# Minibinder substitutions against a WXG100 family protein

The target is a WXG100 family type VII secretion target.

Target sequence: MAETTGFVGMDVTDVDTQVTLLGTVADNMDELVTSVAGLQAPLEENWKGIEATAATDYLNTLATKMADMSENLRAIASWVTTTKEGYEEVAAQGAQAYGGEA

Starting binder sequence: MSKDEKARKEFMERMKKIEEIIKAQAKTVSSPRKYVKSWAKANGGSDDKQIKKMKKSNEDLAEVVE

This is the structural model for those sequences.
């Protein structure tokens, strides 16, 4: 008999994998923000005028959106971890108590 | 190739790599988002708003790189 940890609709072993993916993507987004910041100086040195302003605006927008995504991903990962731990605790208590009302 | 042309080519190549990585990350996060949404709905979770916000951030980012 296979025991589940209280998760419904998904494989139970996937929770840790999904949390890790969220953290990895968040880390990658933080790295990308740094990469975009590194493009600012070459842009200013090589381009002038309206084209350079548009490119700078694009880079700033990317950095902002990537930072926002990183923050959102970390918040979700934290929420999932906390919720998973709560369900594991309830399941363990139920299994110890009686497993059924008879 | 002139210094200016080489610098511009390098910038455009770095931009293309960054944009490719952004698109890959946006695709990668789709699975965890759907997983968490299904789990939260099935277990009565109230964090659907945060999941929708993540989806919107992902869509906004994808739009920017197009």
């Amino acid at each position: 008999m296979a025991e589940t940890t209280g998760f419904v609709g998904m494989d139970v072993t996937d929770v840790d994998t999904q949390v890790t993916l969220l953290g990895t993507v968040a880390d990658n987004m933080d790295e990308l923000v740094t990469s975009v910041a590194g493009l600012q100086a070459p842009l200013e040195e090589n381009w002038k005028g309206i084209e350079a302003t548009a490119a700078t605006d694009y880079l700033n927008t990317l950095a902002t959106k990537m930072a926002d995504m990183s923050e959102n991903l970390r918040a979700i990962a934290s929420w999932v971890t906390t919720t998973k731990e709560g369900y594991e605790e309830v399941a363990a208590q139920g299994a110890q108590a009686y497993g059924g009302e008879a | 190739m002139s210094k200016d042309e080489k610098a511009r080519k390098e910038f455009m190549e770095r931009m293309k790599k960054i944009e490719e990585i952004i698109k890959a990350q946006a695709k990668t996060v789709s699975s965890p988002r759907k997983y968490v949404k299904s789990w939260a709905k099935a277990n009565g979770g109230s964090d659907d708003k945060q999941i929708k916000k993540m989806k919107k951030s992902n869509e906004d980012l994808a739009e920017v790189v197009e």

All structures and effects on binding are computed rather than measured, and reflect how a structure prediction model judges the interface.

## Helix contacts with the target's nonpolar surface

Design 1. What does I22V do in the binder's first helix?

Prediction: I22V leaves predicted binding about unchanged. Isoleucine rests against target L62 and M66, while valine, one carbon smaller, reaches only M66, so the L62 contact seems dispensable. The starting binder remains the template, the best design so far and the one on which new substitutions are made.

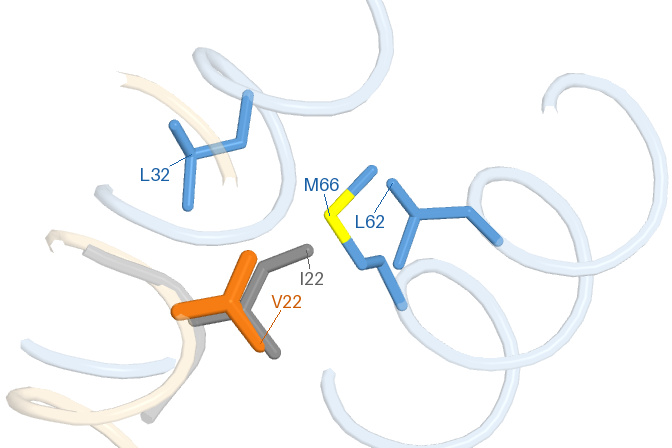
I22V beside target L32, L62 and M66, with the old side chain gray, the new one orange and target residues blue. Only one of the repeated predictions is pictured each time, with dashes for its possible hydrogen bonds; some don't hold up in repeat predictions, and the text doesn't count them.

Design 2. How does R14T + I18V + D47F fare?

Prediction: With R14T + I18V + D47F, the modelled interaction gets much weaker. In the template, first-helix R14 meets target L39, I18 meets target L32, S35 and V36, and loop residue D47 hydrogen-bonds to target W79. The variant cannot be placed reliably, so its contacts are unknown and no one substitution can be blamed.

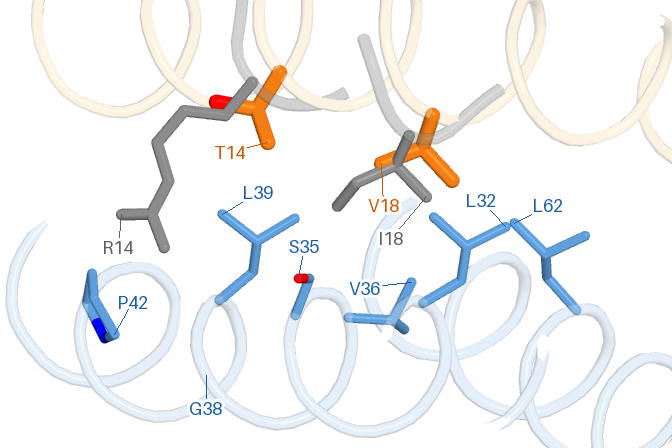
I18V and R14T near target L32, S35, V36 and L39.

Design 3. What follows from Y35W + V64L, which enlarges a side chain on each helix?

Prediction: Y35W + V64L improves predicted binding and becomes the template. W35 keeps the tyrosine's contacts with target M10, D14, V15 and Q18 and adds V80. On the second helix, L64 still touches target T61 and L62, adds K65, and exchanges packing against Y58 for a backbone hydrogen bond. Fuller packing may explain the gain, but the two contributions cannot be separated.

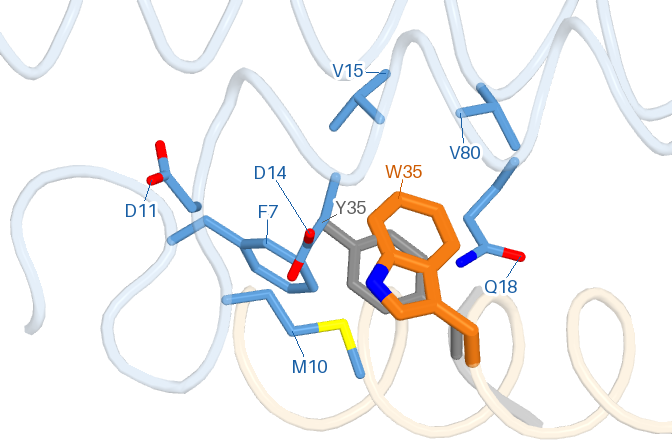
Y35W among target M10, D14, V15, Q18 and V80.

Design 4. What happens when F11L removes an aromatic ring from the first helix?

Prediction: F11L comes out about level with the template and is not kept. Phenylalanine lies against target L39, L43 and W47, whereas leucine meets P42 and N46. The ring appears optional when another sizeable nonpolar group finds contacts nearby.

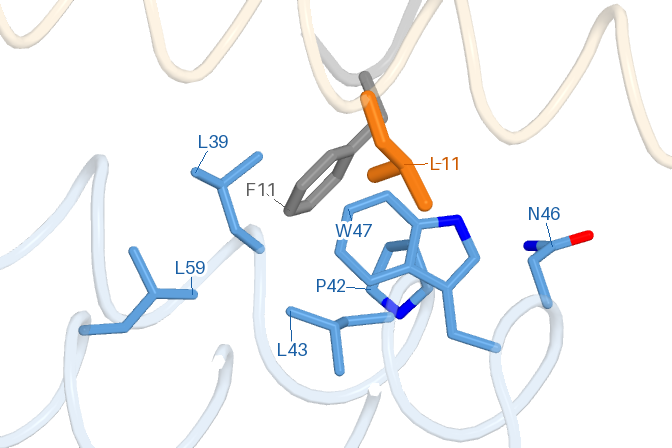
F11L with target L39, P42, L43, N46 and W47.

Design 5. What is the effect of F11I + Q25M + L61G?

Prediction: F11I + Q25M + L61G is far less likely to bind, by the model, and yields no trustworthy arrangement of the complex. Besides changing F11, it replaces Q25, which hydrogen-bonds to target N28, and second-helix L61, which nestles among target M29, K65, M66 and M69. Glycine could leave a cavity and loosen the helix, though its effect is not isolated.

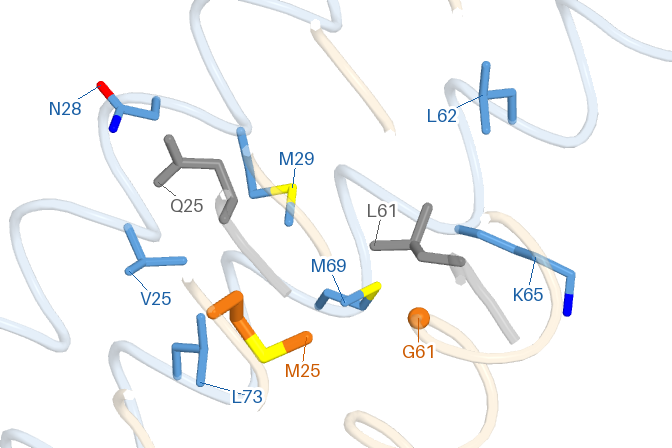
Q25M and L61G near target N28, M29, K65 and M69.

## Binder position 39 and its neighbours

Design 6. What does W39T do near the end of the first helix?

Prediction: W39T reduces predicted binding. Tryptophan spans target M10, V15, T83 and K84, while threonine retains only M10. A small polar side chain probably covers too little of this broad patch.

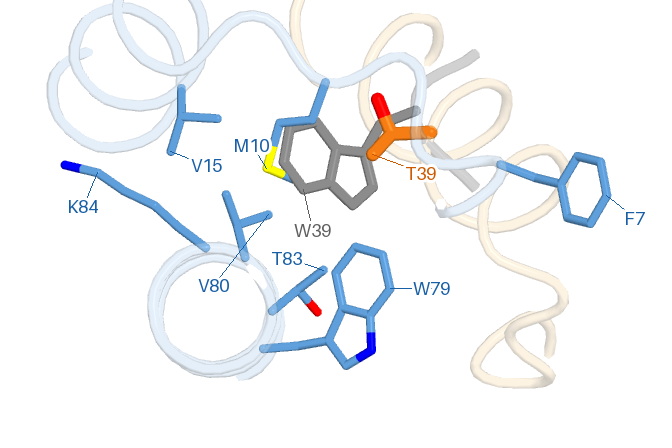
W39T beside target M10, V15, T83 and K84.

Design 7. How does W39I + S57Y compare with the template?

Prediction: W39I + S57Y comes out far behind in the prediction. I39 keeps target M10 and T83 and adds W79, but gives up V15 and K84. Second-helix Y57 touches target M69, just as serine does. These contacts do not explain the size of the drop, and either substitution could be responsible.

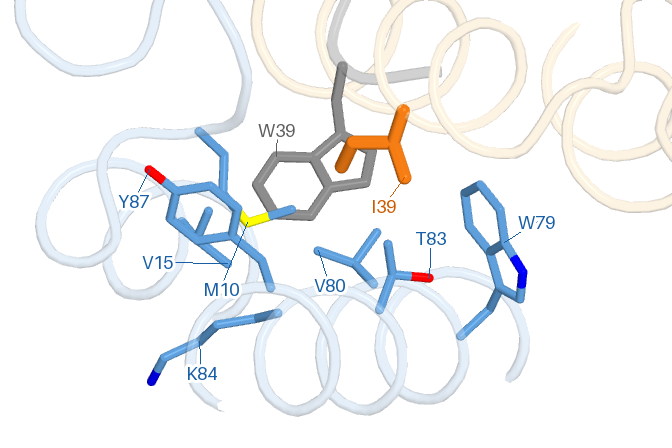
W39I with target M10, V15, W79, T83 and K84.

Design 8. What comes of V36A + W39K + D48E?

Prediction: The modelled interaction gets weaker with V36A + W39K + D48E. Binder V36 fits against target I76, W79 and V80, which alanine only grazes. K39 reaches target M10 and W79 but none of the tryptophan's other partners, and loop position 48 loses its contact with W79. Thinner nonpolar packing and a charge beside hydrophobic residues are both plausible causes.

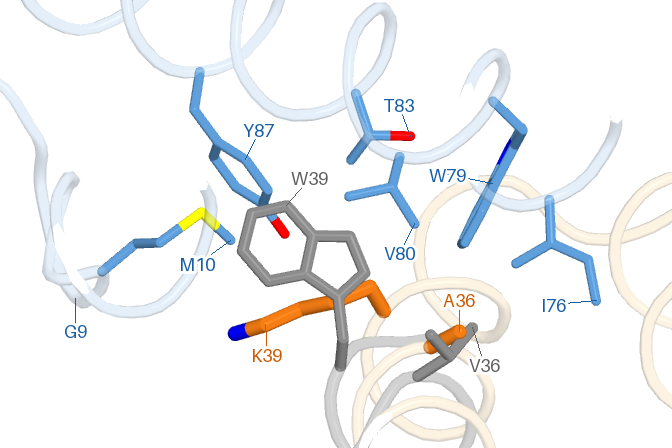
W39K and V36A near target M10, I76, W79 and V80.

Design 9. Where does Q25V + W39Y + N43V, all in the first helix, stand?

Prediction: Q25V + W39Y + N43V is inferior by the score. Y39 makes broad contacts, including hydrogen bonds to the target backbone at V80 and K84, and V43 engages target T83 and Y87 where asparagine only skims T83. However, position 25 loses its hydrogen bond to target N28, and binder V29 parts from target V25 and L73. Those losses may outweigh the gains.

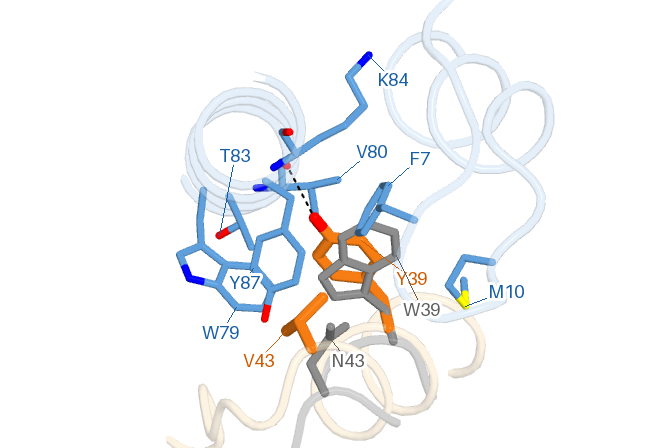
W39Y and N43V among target F7, M10, V80, T83, K84 and Y87.

## Contacts along both binder helices

Design 10. What does A7I do near the binder's N-terminus?

Prediction: Predicted binding is essentially unchanged by A7I. Isoleucine settles against target N46, which alanine hardly reaches, but extra hydrocarbon beside this polar residue seems to offer little. The template still carries only Y35W + V64L.

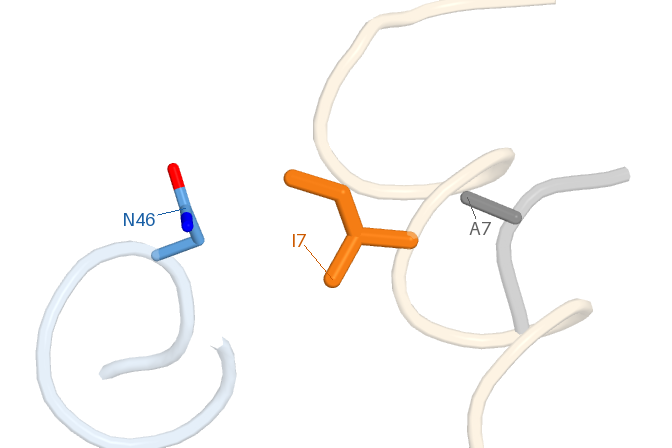
A7I next to target N46.

Design 11. How does K53R, which preserves a positive charge on the second helix, fare?

Prediction: K53R is about as likely to bind as the template, by the model, and is not adopted. Lysine lies against target N72 and arginine only brushes it, while binder N43 gains a hydrogen bond to target Y87. Either basic residue appears acceptable.

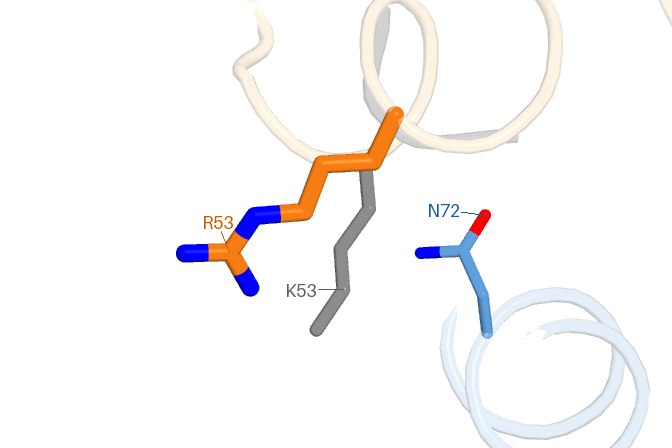
K53R next to target N72.

Design 12. What happens when R8A + V36A + I51V shortens side chains on both helices?

Prediction: R8A + V36A + I51V reduces predicted binding. Position 8 still meets target W47 but loses its hydrogen bond to the N46 backbone. A36 again makes only faint contact with target I76 and W79, and position 51 lets go of W79. Both designs containing V36A fall behind, which suggests that valine's bulk matters, although neither tests it alone.

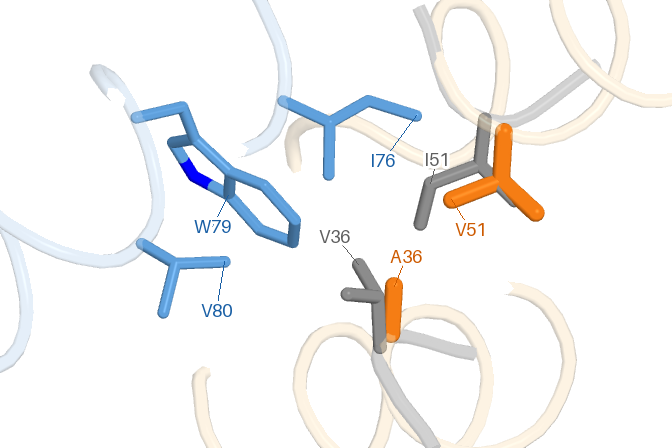
V36A and I51V facing target I76, W79 and V80.

Design 13. What is the effect of V29Y in the first helix?

Prediction: V29Y makes the modelled interaction much weaker. Valine sits among target V25, M69 and L73, and tyrosine keeps the latter two while trading V25 for L22. Contacts also change as far away as binder D4. The large ring may fit poorly in this nonpolar site and shift the whole helix.

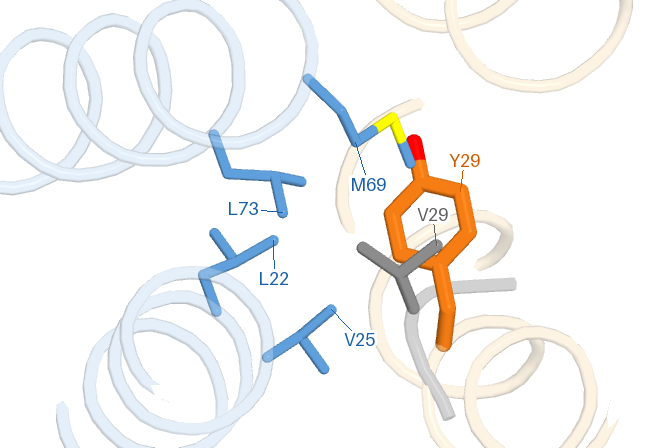
V29Y among target L22, V25, M69 and L73.

Design 14. How does W39L compare with the template?

Prediction: W39L leaves predicted binding about the same, so tryptophan stays. Leucine keeps target M10 and exchanges V15, T83 and K84 for W79 and V80. Set beside W39T, this suggests that nonpolar bulk matters more than aromaticity. Isoleucine, lysine and tyrosine come with other substitutions, so their own effects here remain uncertain.

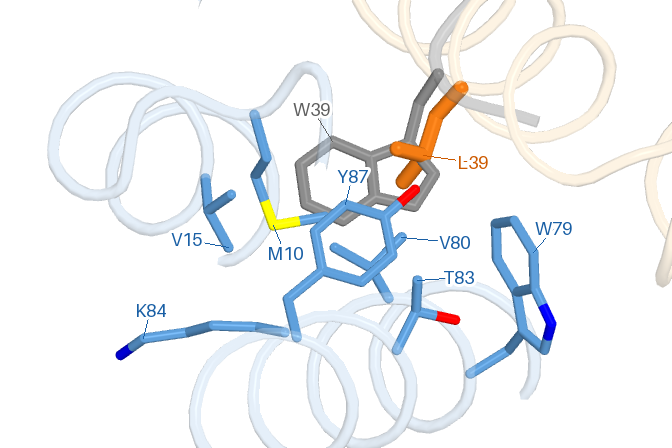
W39L with target M10, V15, W79, V80 and T83.

Design 15. What results from F11L + I22V + Q50N?

Prediction: F11L + I22V + Q50N comes out roughly even and is not carried forward. L11 touches target P42 in place of L39, L43 and W47, and V22 only skims target L32, L62 and M66. Second-helix N50 keeps the glutamine's contact with target I76 and adds hydrogen bonding to N72, with no evident net benefit.

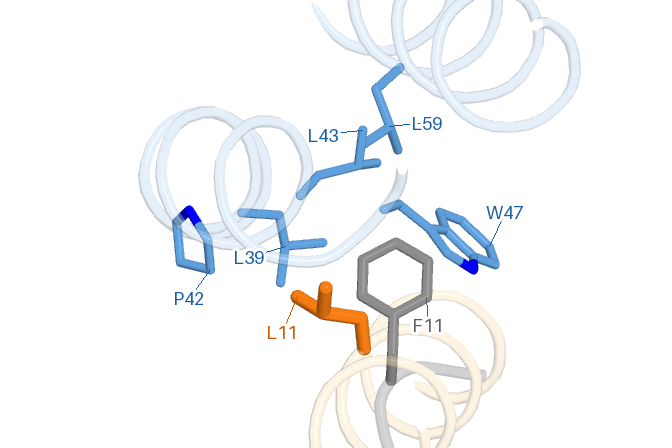
F11L near target L39, P42, L43 and W47.

## The first helix, from target L21 to W47

Design 16. What does P32L do in the first helix?

Prediction: P32L comes out ahead in the prediction and joins the template. Proline contacts target L21 and L22, and leucine holds both while extending to V25. Binder T28 also gains target L21, although some neighbouring contacts are lost. Wider coverage of this hydrophobic patch is a likely reason, and removing proline's backbone constraint may contribute.

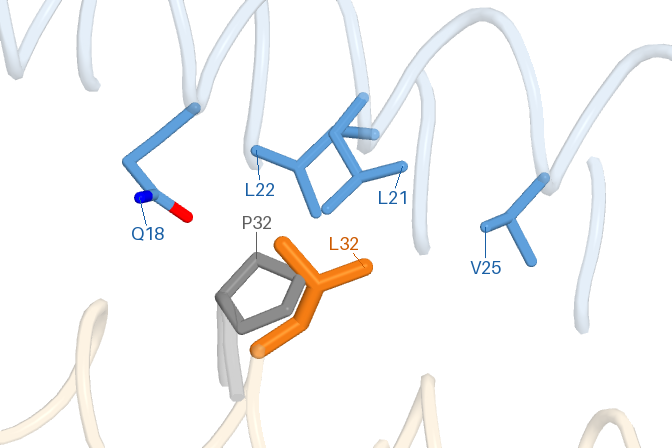
P32L beside target L21, L22 and V25.

Design 17. How does I22V behave on this template?

Prediction: I22V again leaves the modelled interaction about as strong, and isoleucine stays. Its contact with target M66 fades to a light touch on target L32 and M66. Close packing at this position seems to matter little on either template.

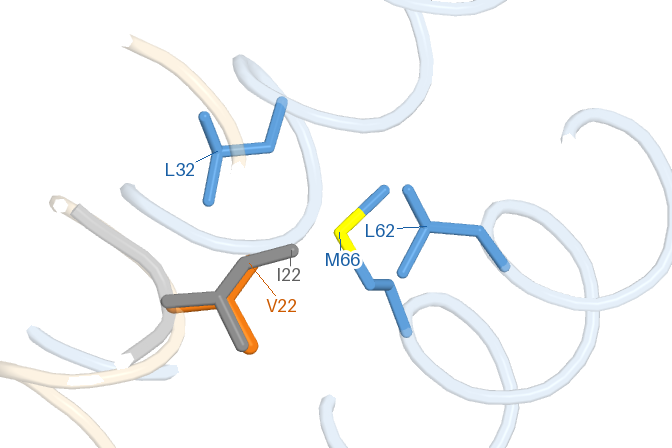
I22V with target L32, L62 and M66.

Design 18. What follows from F11Y + T28N + S57Q?

Prediction: F11Y + T28N + S57Q is superior by the score and becomes the template. Y11 keeps target L43, W47 and L59 and trades L39 for A55. Binder position 28 loses target L21 and only grazes V25. On the second helix, serine scarcely reaches target M69, whereas Q57 rests on it and hydrogen-bonds to N72 and the D68 backbone. Glutamine's longer reach could explain the gain, but no substitution here is tested alone.

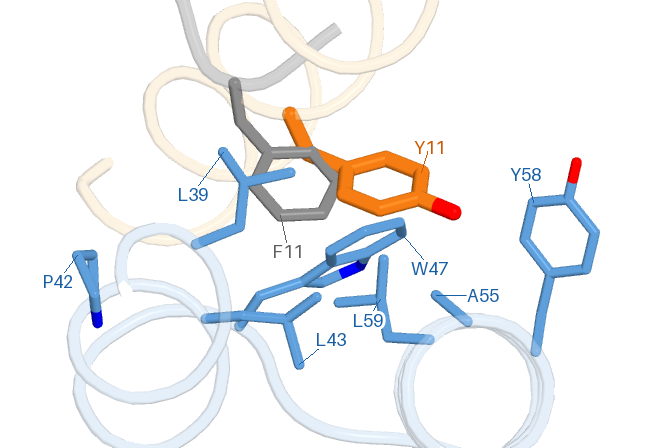
F11Y among target L39, L43, W47, A55 and L59.

Design 19. What happens when Y11W enlarges the ring?

Prediction: With Y11W, predicted binding is about unchanged, so tyrosine stays. Tryptophan retains target L43, W47 and L59, gives up A55, adds L39 and P42, and hydrogen-bonds to the L39 backbone. Binder K3 and D4 lose their contacts with target N46 and W47, which may offset those additions.

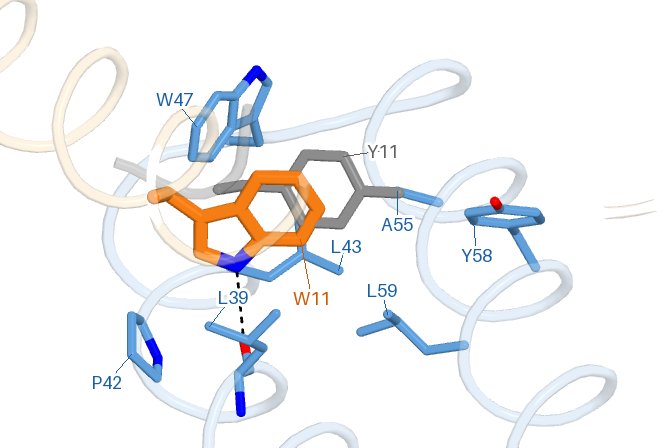
Y11W among target L39, P42, L43, W47 and L59.

## The whole interface

The best overall is design 18, which carries F11Y + T28N + P32L + Y35W + S57Q + V64L. Its predicted binding is greatly improved over the starting binder, and its interface is modelled with confidence.

Final binder sequence: MSKDEKARKEYMERMKKIEEIIKAQAKNVSSLRKWVKSWAKANGGSDDKQIKKMKKQNEDLAELVE

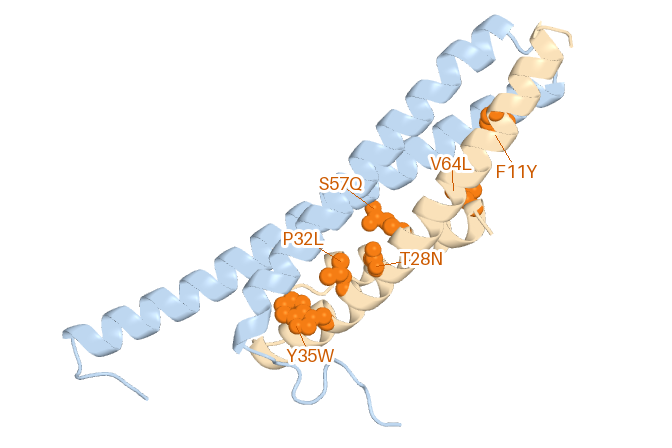
The final complex, with the target pale blue, the binder pale orange and side chains that differ from the start as orange spheres.

The predictions favor a long nonpolar face spread over two helices. On the first helix, they favor leucine at 32 against target L21, L22 and V25, the only gain traced to a single substitution. They also favor compact valines at 29 and 36, tryptophan at 35 against target V15, Q18 and V80, and tryptophan or leucine at 39 near target M10 and W79. Position 11 accepts leucine or an aromatic ring, and position 22 takes isoleucine or valine. On the second helix, M54, L61 and L64 continue the nonpolar face along target L62, M66, M69, L73 and I76.

Alongside this face, the favored design has polar side chains that reach their partners. Binder Q25 hydrogen-bonds to target N28, E19 to target Y58, and Q57 to target D68 and N72, while R8 and D60 form salt bridges with target E51 and K65.

The predictions argue most directly against tyrosine at 29 and threonine at 39. With less certainty, because the substitutions come in groups, they disfavor shrinking binder V36 or L61, making Q25 nonpolar, and the combinations W39I + S57Y and R14T + I18V + D47F.